# A nanobody against an AraC/XylS-type protein

The nanobody covers an exposed strand near the start of its target's chain and the largely hydrophobic face of a neighbouring helix. Its CDR3 loop pairs with the strand, backbone to backbone, while side chains from all three CDRs rest on the helix. The target is an HTH araC/xylS-type domain-containing protein from Hyphomicrobiales.

Target sequence: MRAGRSAQIVIVDCREPIHDKHGRAKLSPEPVKLALVLEESLDRQAVFSNGYSDYLLWPLTEQEVLRRLTACIVQFAQRSTPPFFSADPIVQNSCSLLAQRVDQQITLVELARMVGTNRTTLTTRFETSFGCGPMTWLRRYRMTEAADRLRNGHESIGKVAESFSYENSNNFSTAFKAFHGLSPLRYRKMIRRREKPA

Starting nanobody: DVQLVESGGGLVQAGGSLRLSCAASGFTSTALYDYWGRQAPGKGREWVSGIVILDGSTAYASSVKGRFTISRDNAKNTLYLQMNNLKPEDTALYYCARYTWDPSELVVYNYWGQGTQVTVSS

Folding the sequences together gives this model.
């Protein structure tokens, strides 16, 4: 699956008098918008009242752009950022629904309907948020929870597989080994061996 | 296509070590900042460590400082995270991410990979 992406900072060219072009900008709190302006045309009040977070003066030097942008993105990356498109209520609701239904089969069509969208839109939004689709997200979640179940419980491999909506333990074991590098049985043995007290 | 592909995750006991790799390919824009984040199931994303491309400076979340080391191999276009003295609370899906600058579009993009699972047994 290809890398997900989002625009975090957009520099809007405001060197020309703009009539309606930038008036159609999204009202979303992201991306952050910076206005590129000529010094002689700078109107700080207009910049901030039009929803820009700041401005850059033309002409830009490469060093100043890189330095200013890097400082901004370092702070942005280090904060408790909103989750990856977790401001996207469809993605957030979908993750909650999938987590509650790890023991059930659910199709992409059913999930999309439950959150009020279609398969294509849901997949695109998940790709943007996580770099993967909803069903891949669910598979990763199941494998993580299954490992915890194996570590903390005594259920048979087959019972654990059933708890995560696998029709049989062979399919579960294959998926578990692909994700964790070990079969479920070897995983449990390794964890219990290492947990024995000295 | 633009790709960030993580590898090196797995199961390790507490106190153990792992080294994650992130191979970057297909980028035509200037890289500004590479970082590792992590996400436990049902929880928000947490920034772990980052490296500024221009000057190589690094920073770490307080929860991992002194235990994790970020590094980058420019020739291989690969980002690394050496994780030592791992704890059960380090269990998460670890993903690499990159901020890029595209002067032709005047946009800073944040890219992220799919992640690699790290599981630390108690």
């Amino acid at each position: 699956m290809r890398a997900g992406r989002s625009a975090q900072i957009v520099i809007v060219d405001c060197r020309e008098p703009i009539h309606d072009k930038h008036g159609r900008a999204k009202l979303s709190p992201e991306p952050v918008k910076l206005a590129l302006v000529l010094e002689e045309s700078l109107d700080r009040q207009a910049v901030f009242s039009n929803g820009y977070s700041d401005y850059l003066l033309w002409p830009l030097t490469e060093q100043e752009v890189l330095r200013r942008l890097t400082a901004c993105i370092v702070q942005f990356a280090q904060r408790s950022t909103p989750p990856f498109f977790s401001a996207d209520p469809i993605v957030q609701n979908s993750c909650s629904l999938l987590a509650q239904r790890v023991d059930q089969q659910i199709t992409l069509v059913e999930l999309a309907r439950m959150v009020g969208t279609n398969r294509t839109t849901l997949t695109t939004r998940f790709e943007t948020s996580f770099g993967c689709g909803p069903m891949t997200w669910l598979r990763r979640y199941r494998m993580t929870e299954a490992a915890d179940r194996l570590r903390n419980g005594h259920e048979s491999i087959g019972k654990v597989a059933e708890s995560f909506s696998y029709e049989n333990s062979n399919n579960f074991s294959t998926a578990f080994k692909a994700f964790h590098g070990l079969s479920p049985l070897r995983y449990r043995k390794m964890i219990r061996r290492r947990e024995k007290p000295a | 296509d633009v790709q960030l592909v993580e590898s090196g995750g797995g199961l390790v006991q507490a106190g153990g070590s792992l080294r994650l790799s992130c191979a970057a390919s297909g980028f035509t824009s200037t890289a500004l900042y590479d970082y590792w984040g992590r996400q436990a199931p049902g929880k928000g994303r947490e920034w772990v460590s980052g490296i500024v491309i221009l000057d190589g400076s690094t920073a770490y979340a307080s929860s991992v400082k002194g235990r994790f080391t970020i590094s980058r191999d420019n020739a291989k276009n690969t980002l690394y995270l050496q994780m030592n003295n791992l704890k059960p609370e380090d269990t998460a899906l670890y993903y690499c991410a990159r901020y890029t600058w595209d002067p032709s579009e005047l946009v800073v993009y944040n890219y992220w990979g799919q992640g690699t699972q790290v599981t630390v047994s108690s």

Residues are numbered sequentially along each chain, with no antibody scheme. All structures and binding outcomes here are computed predictions, without experimental measurements behind them.

## CDR3 along the target's strand

The binder's Val108 forms backbone hydrogen bonds with target Gln8 and Ile9 and lies against Ile9 and Leu69. How does V108Y rate as a change to binding?

Harmful, by prediction. The variant cannot be placed reliably on the target, perhaps because tyrosine is too large for the space between strand and helix.

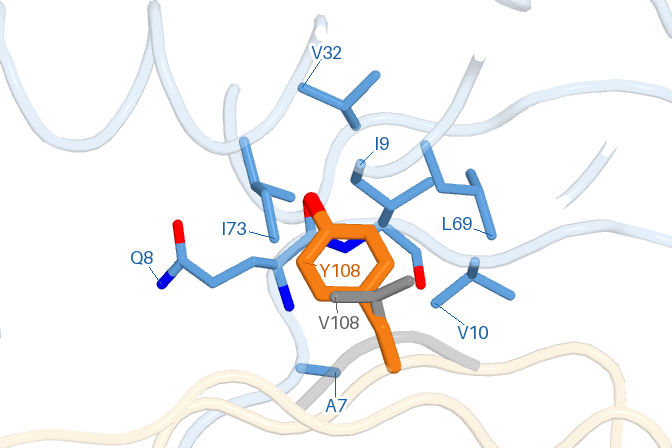
V108Y is shown with the old side chain gray, the new one orange and target residues blue, including Gln8, Ile9 and Leu69. Each close-up shows one of several predicted models, with close polar atoms joined by dashes; some don't hold up in repeat predictions, and the text doesn't count them.

The binder's Tyr111 touches target Ala3 and Arg5 and hydrogen-bonds to the latter. In which direction does Y111H push binding?

Upward, in the model, and the mutation is kept. Histidine touches only Arg5, and the nanobody shifts: its Val2 and Leu4 leave target Ala3, while its Arg45 gains a backbone hydrogen bond with target Thr81. The smaller ring may let the framework settle more favorably.

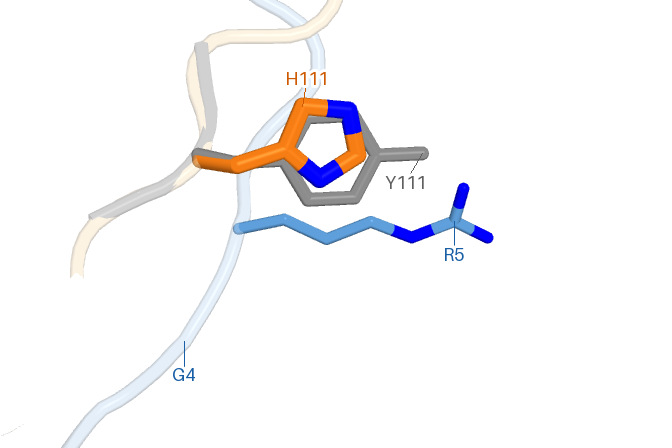
Y111H appears beside target Gly4 and Arg5.

The binder's Glu105 only grazes target His22 and Arg24. Does E105Y compromise recognition of the target?

No, predicted recognition is about the same, and glutamate stays. The pose shifts and tyrosine brushes target Arg151 and Ile191, so neither side chain seems engaged enough to matter here.

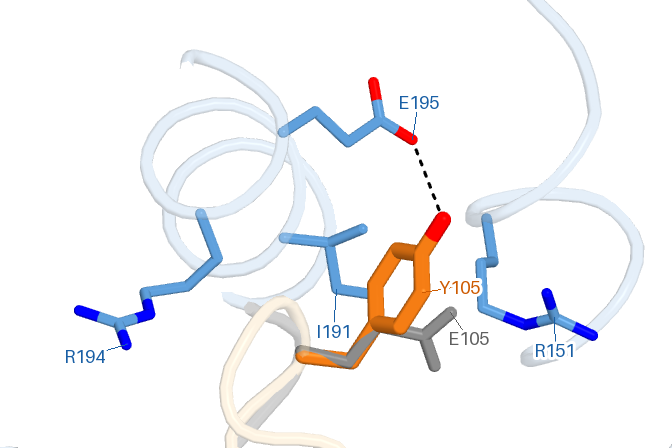
E105Y is drawn with target Arg151, Ile191 and Arg194.

## The helix face and the strand beside it

The binder's Tyr99, in CDR3, spans target Gln8 on the strand and Ile73 on the helix. Is Y99V good or bad for binding?

Bad, the prediction suggests. No dependable bound arrangement emerges. Valine probably lacks the reach to cover both surfaces as the aromatic ring does.

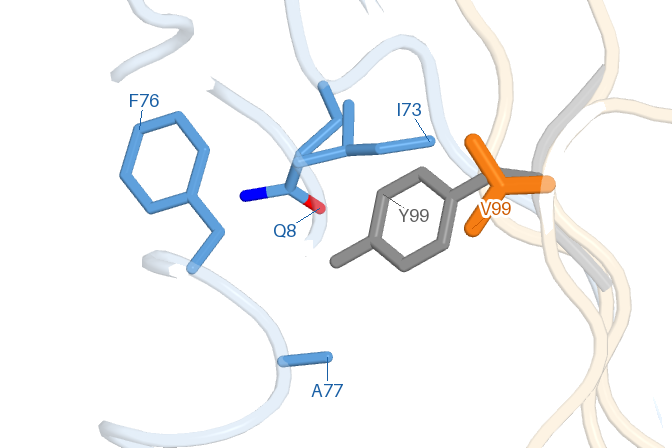
Y99V is shown near target Gln8, Ile73 and Phe76.

In CDR1, Leu32 rests on target Leu66 and Ile73. Which way does L32I move binding?

Predicted binding stays put, so leucine remains. Isoleucine holds both contacts and adds target Leu69, suggesting that either aliphatic shape covers this patch adequately.

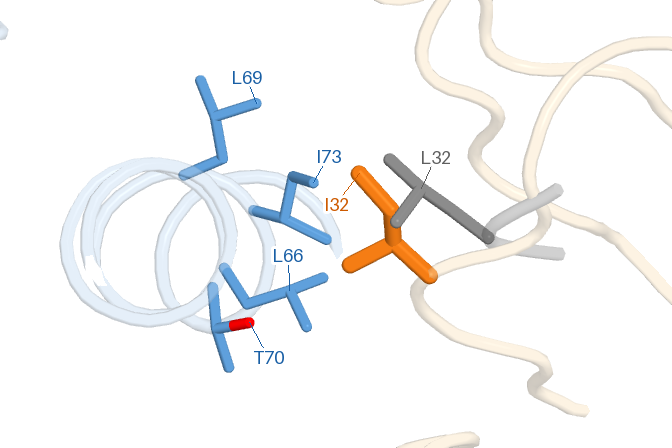
L32I faces target Leu66, Leu69, Thr70 and Ile73.

The binder's Val107, in the paired stretch of CDR3, touches target Ala7. Does V107I impair recognition?

No, modelled recognition is essentially unaffected, and valine is retained. Isoleucine meets the same alanine, and its extra carbon apparently adds little.

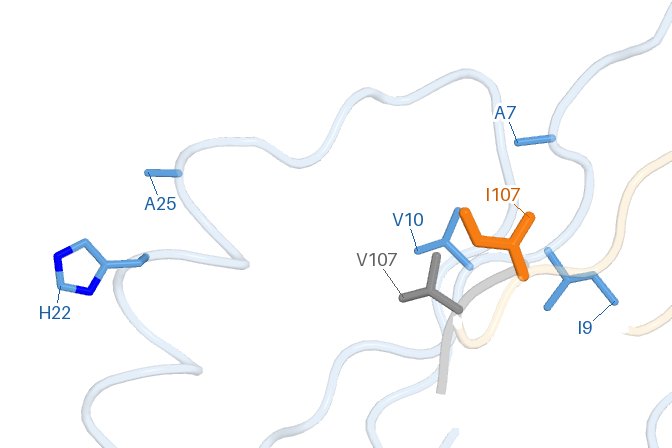
V107I appears with target Ala7, Ile9 and Val10.

Trp101 in CDR3 covers a hydrophobic cluster of target Ile11, Val65, Leu66 and Leu69. How should W101R be rated?

It is predicted to harm binding. Arginine keeps only the Leu69 contact. A flexible, charged side chain is probably a poor substitute for a broad ring on this nonpolar surface.

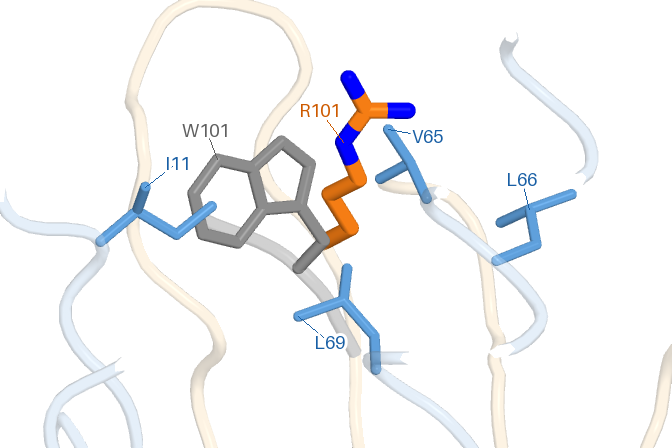
W101R is shown against target Ile11, Val65, Leu66 and Leu69.

The binder's Leu32 still lies on target Leu66 and Ile73. Where does L32G send binding?

Downward, as computed. Glycine makes no lasting contact with the target. Since isoleucine is tolerated, the likely cause is lost hydrophobic bulk, though glycine may also loosen CDR1.

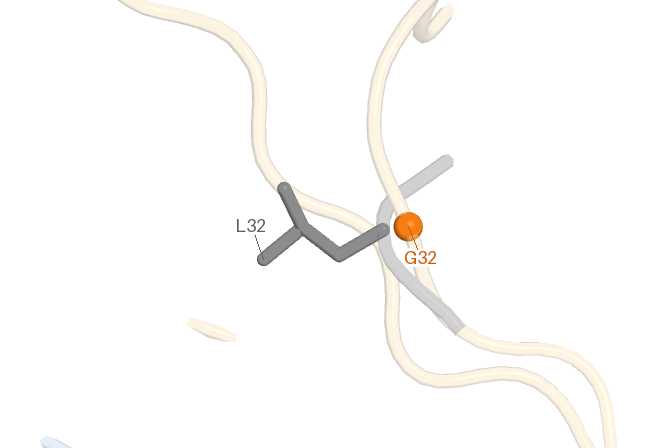
L32G is shown with no target residue near enough to draw.

The binder's Trp101 remains on target Ile11, Val65, Leu66 and Leu69. Does W101Y compromise recognition?

No, predicted recognition improves, and W101Y joins Y111H in the best design so far. Tyrosine reaches the same residues. Set beside the arginine variant, this suggests that the patch suits an aromatic ring, although the contacts do not explain why tyrosine beats tryptophan.

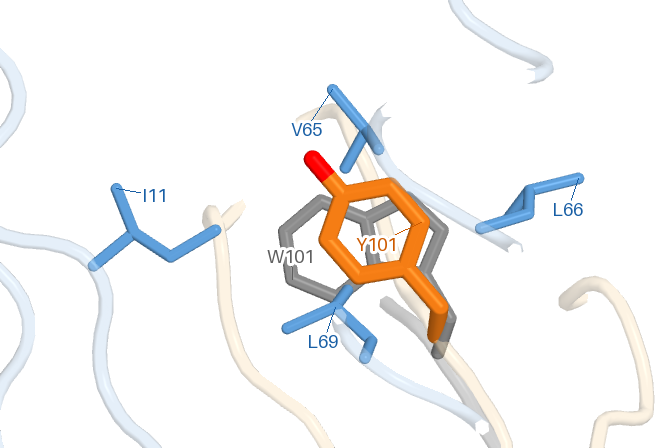
W101Y sits beside target Ile11, Val65, Leu66 and Leu69.

## The paired strands and the interface rim

Asn110 in CDR3 shares a backbone hydrogen bond with target Ser6. What kind of change is N110L for binding?

A beneficial one in the model, and it is carried forward. Leucine preserves the backbone bond and leans on target Gln8. Elsewhere, binder Arg45 gains contacts with target Thr81 and Ser129, and binder Ser104 meets target Arg194. Leucine generally suits strands better than asparagine does, which may help along with the added packing.

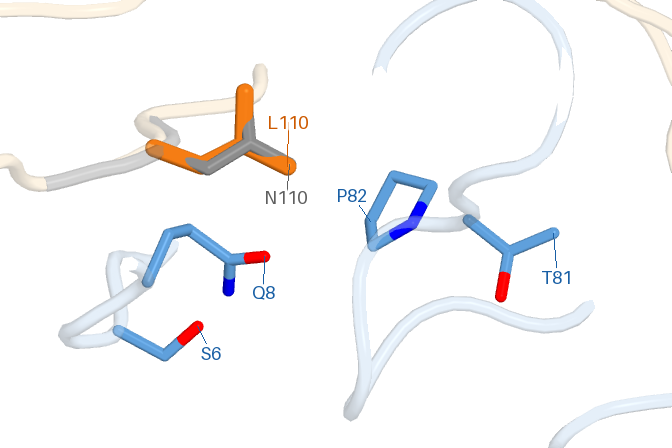
N110L is drawn with target Ser6, Gln8, Thr81 and Pro82.

In CDR2, Leu54 skims Leu66 and Thr70 of the target's helix. In which direction does L54I push binding?

Neither, to judge by the prediction, and leucine stays. Isoleucine makes only glancing contact with Thr70, so the position seems too peripheral for such a modest swap to register.

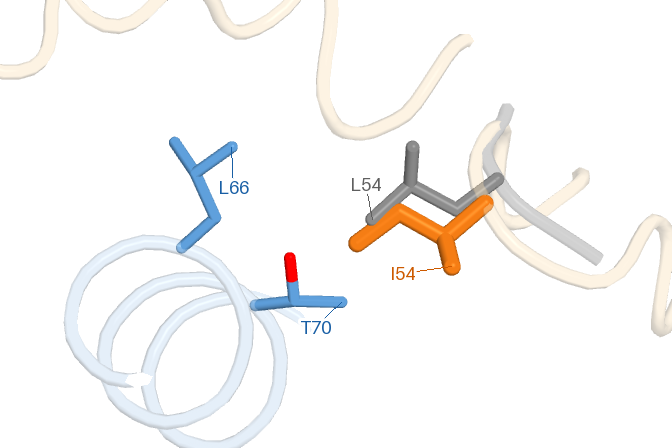
L54I appears near target Leu66 and Thr70.

The binder's Val108 pairs with the backbone of target Gln8 and Ile9 and now nestles among Ile9, Leu69 and Ile73. Does V108W compromise recognition?

Yes, predicted recognition is far worse, and no convincing pose is found. As with tyrosine, a large ring probably overfills the space and disturbs the strand pairing.

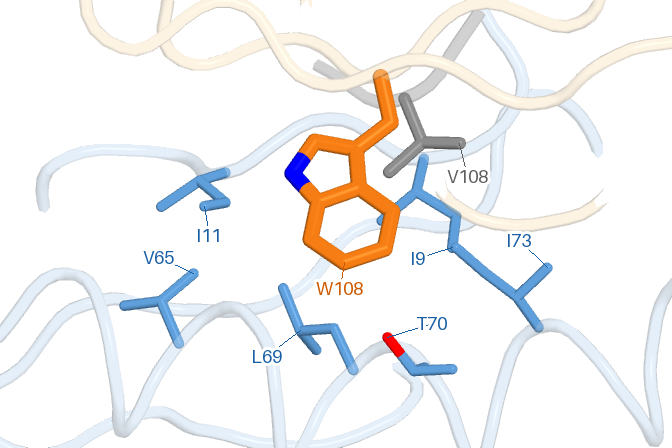
V108W is shown among target Ile9, Ile11, Leu69 and Ile73.

In the best design so far, Glu105 of CDR3 forms a salt bridge with target Arg151, hydrogen-bonds to Tyr187 and touches Ile191. How does E105Q rate?

Beneficial for predicted binding, and it is adopted. Those contacts give way to a hydrogen bond from the glutamine's backbone to target Arg194. In the framework, Arg45 gains contacts with target Phe85, and Leu93 with target Arg2. The exposed salt bridge may have been worth little, but the local contacts do not explain the gain. Removing the charge with tyrosine, in an earlier design, brings no such benefit.

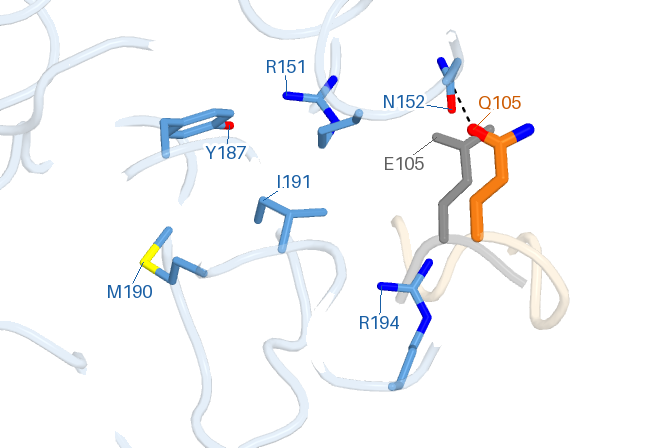
E105Q is drawn with target Arg151, Tyr187, Ile191 and Arg194.

The binder's Val107 now touches both Ala7 and Val10 on the target's strand. Which way does V107H take binding?

Downward, by prediction. Histidine keeps Val10 and reaches target Tyr187 but loses Ala7. Valine and isoleucine both branch close to the backbone and favor strands, which may suit this site better than a polar ring does.

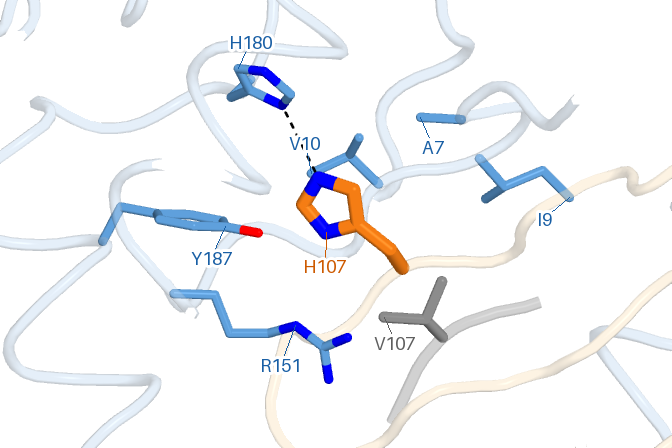
V107H appears beside target Ala7, Val10 and Tyr187.

Tyr109 in CDR3 lies along target Arg5, Ser6 and Ala7 and hydrogen-bonds to Asn152. Does Y109D weaken recognition?

Yes, modelled recognition suffers greatly. Aspartate still touches Arg5, bonds to the backbone of Ala7 and forms a salt bridge with target Arg151. These polar links apparently cannot replace the ring's broad cover of the strand and its bond to Asn152.

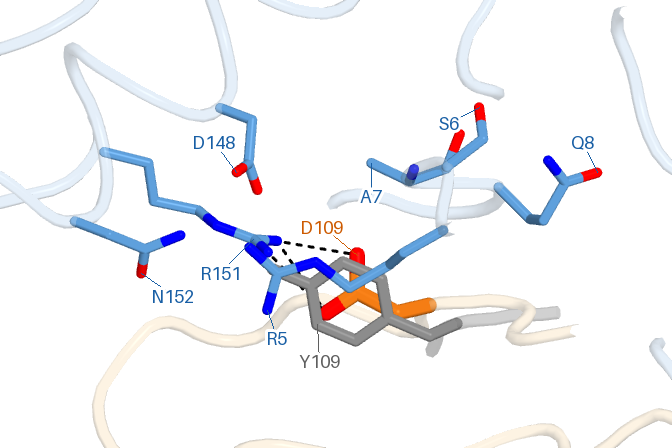
Y109D is shown with target Arg5, Ala7, Arg151 and Asn152.

## The whole interface

The best design overall carries W101Y, E105Q, N110L and Y111H. It is predicted to bind far better than the starting nanobody, with a confidently modelled interface.

Its sequence: DVQLVESGGGLVQAGGSLRLSCAASGFTSTALYDYWGRQAPGKGREWVSGIVILDGSTAYASSVKGRFTISRDNAKNTLYLQMNNLKPEDTALYYCARYTYDPSQLVVYLHWGQGTQVTVSS

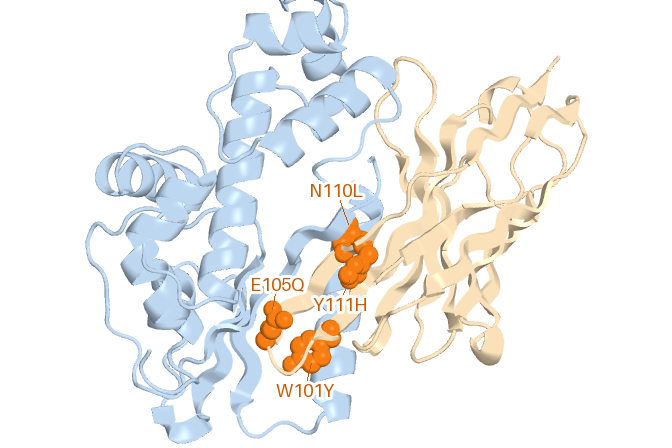
The final complex shows the target in pale blue and the binder in pale orange, with mutated side chains as orange spheres.

What does this target want from a binder? The predictions favor backbone pairing with the target's strand through binder positions 106, 108, 110 and 112, with Trp112 also packing broadly. Along that stretch they prefer compact valine at 108, valine or isoleucine at 107, tyrosine at 109, leucine at 110 and histidine at 111.

Against the helix, they favor tyrosines at binder positions 99 and 101 and leucine or isoleucine at 32. At the rim, position 54 accepts either of those aliphatic residues, and 105 does better with glutamine than glutamate.

The changes they disfavor are bulky rings at 108, histidine at 107, short side chains at 32 or 99, and charged replacements for the rings at 101 and 109, even where a new salt bridge forms.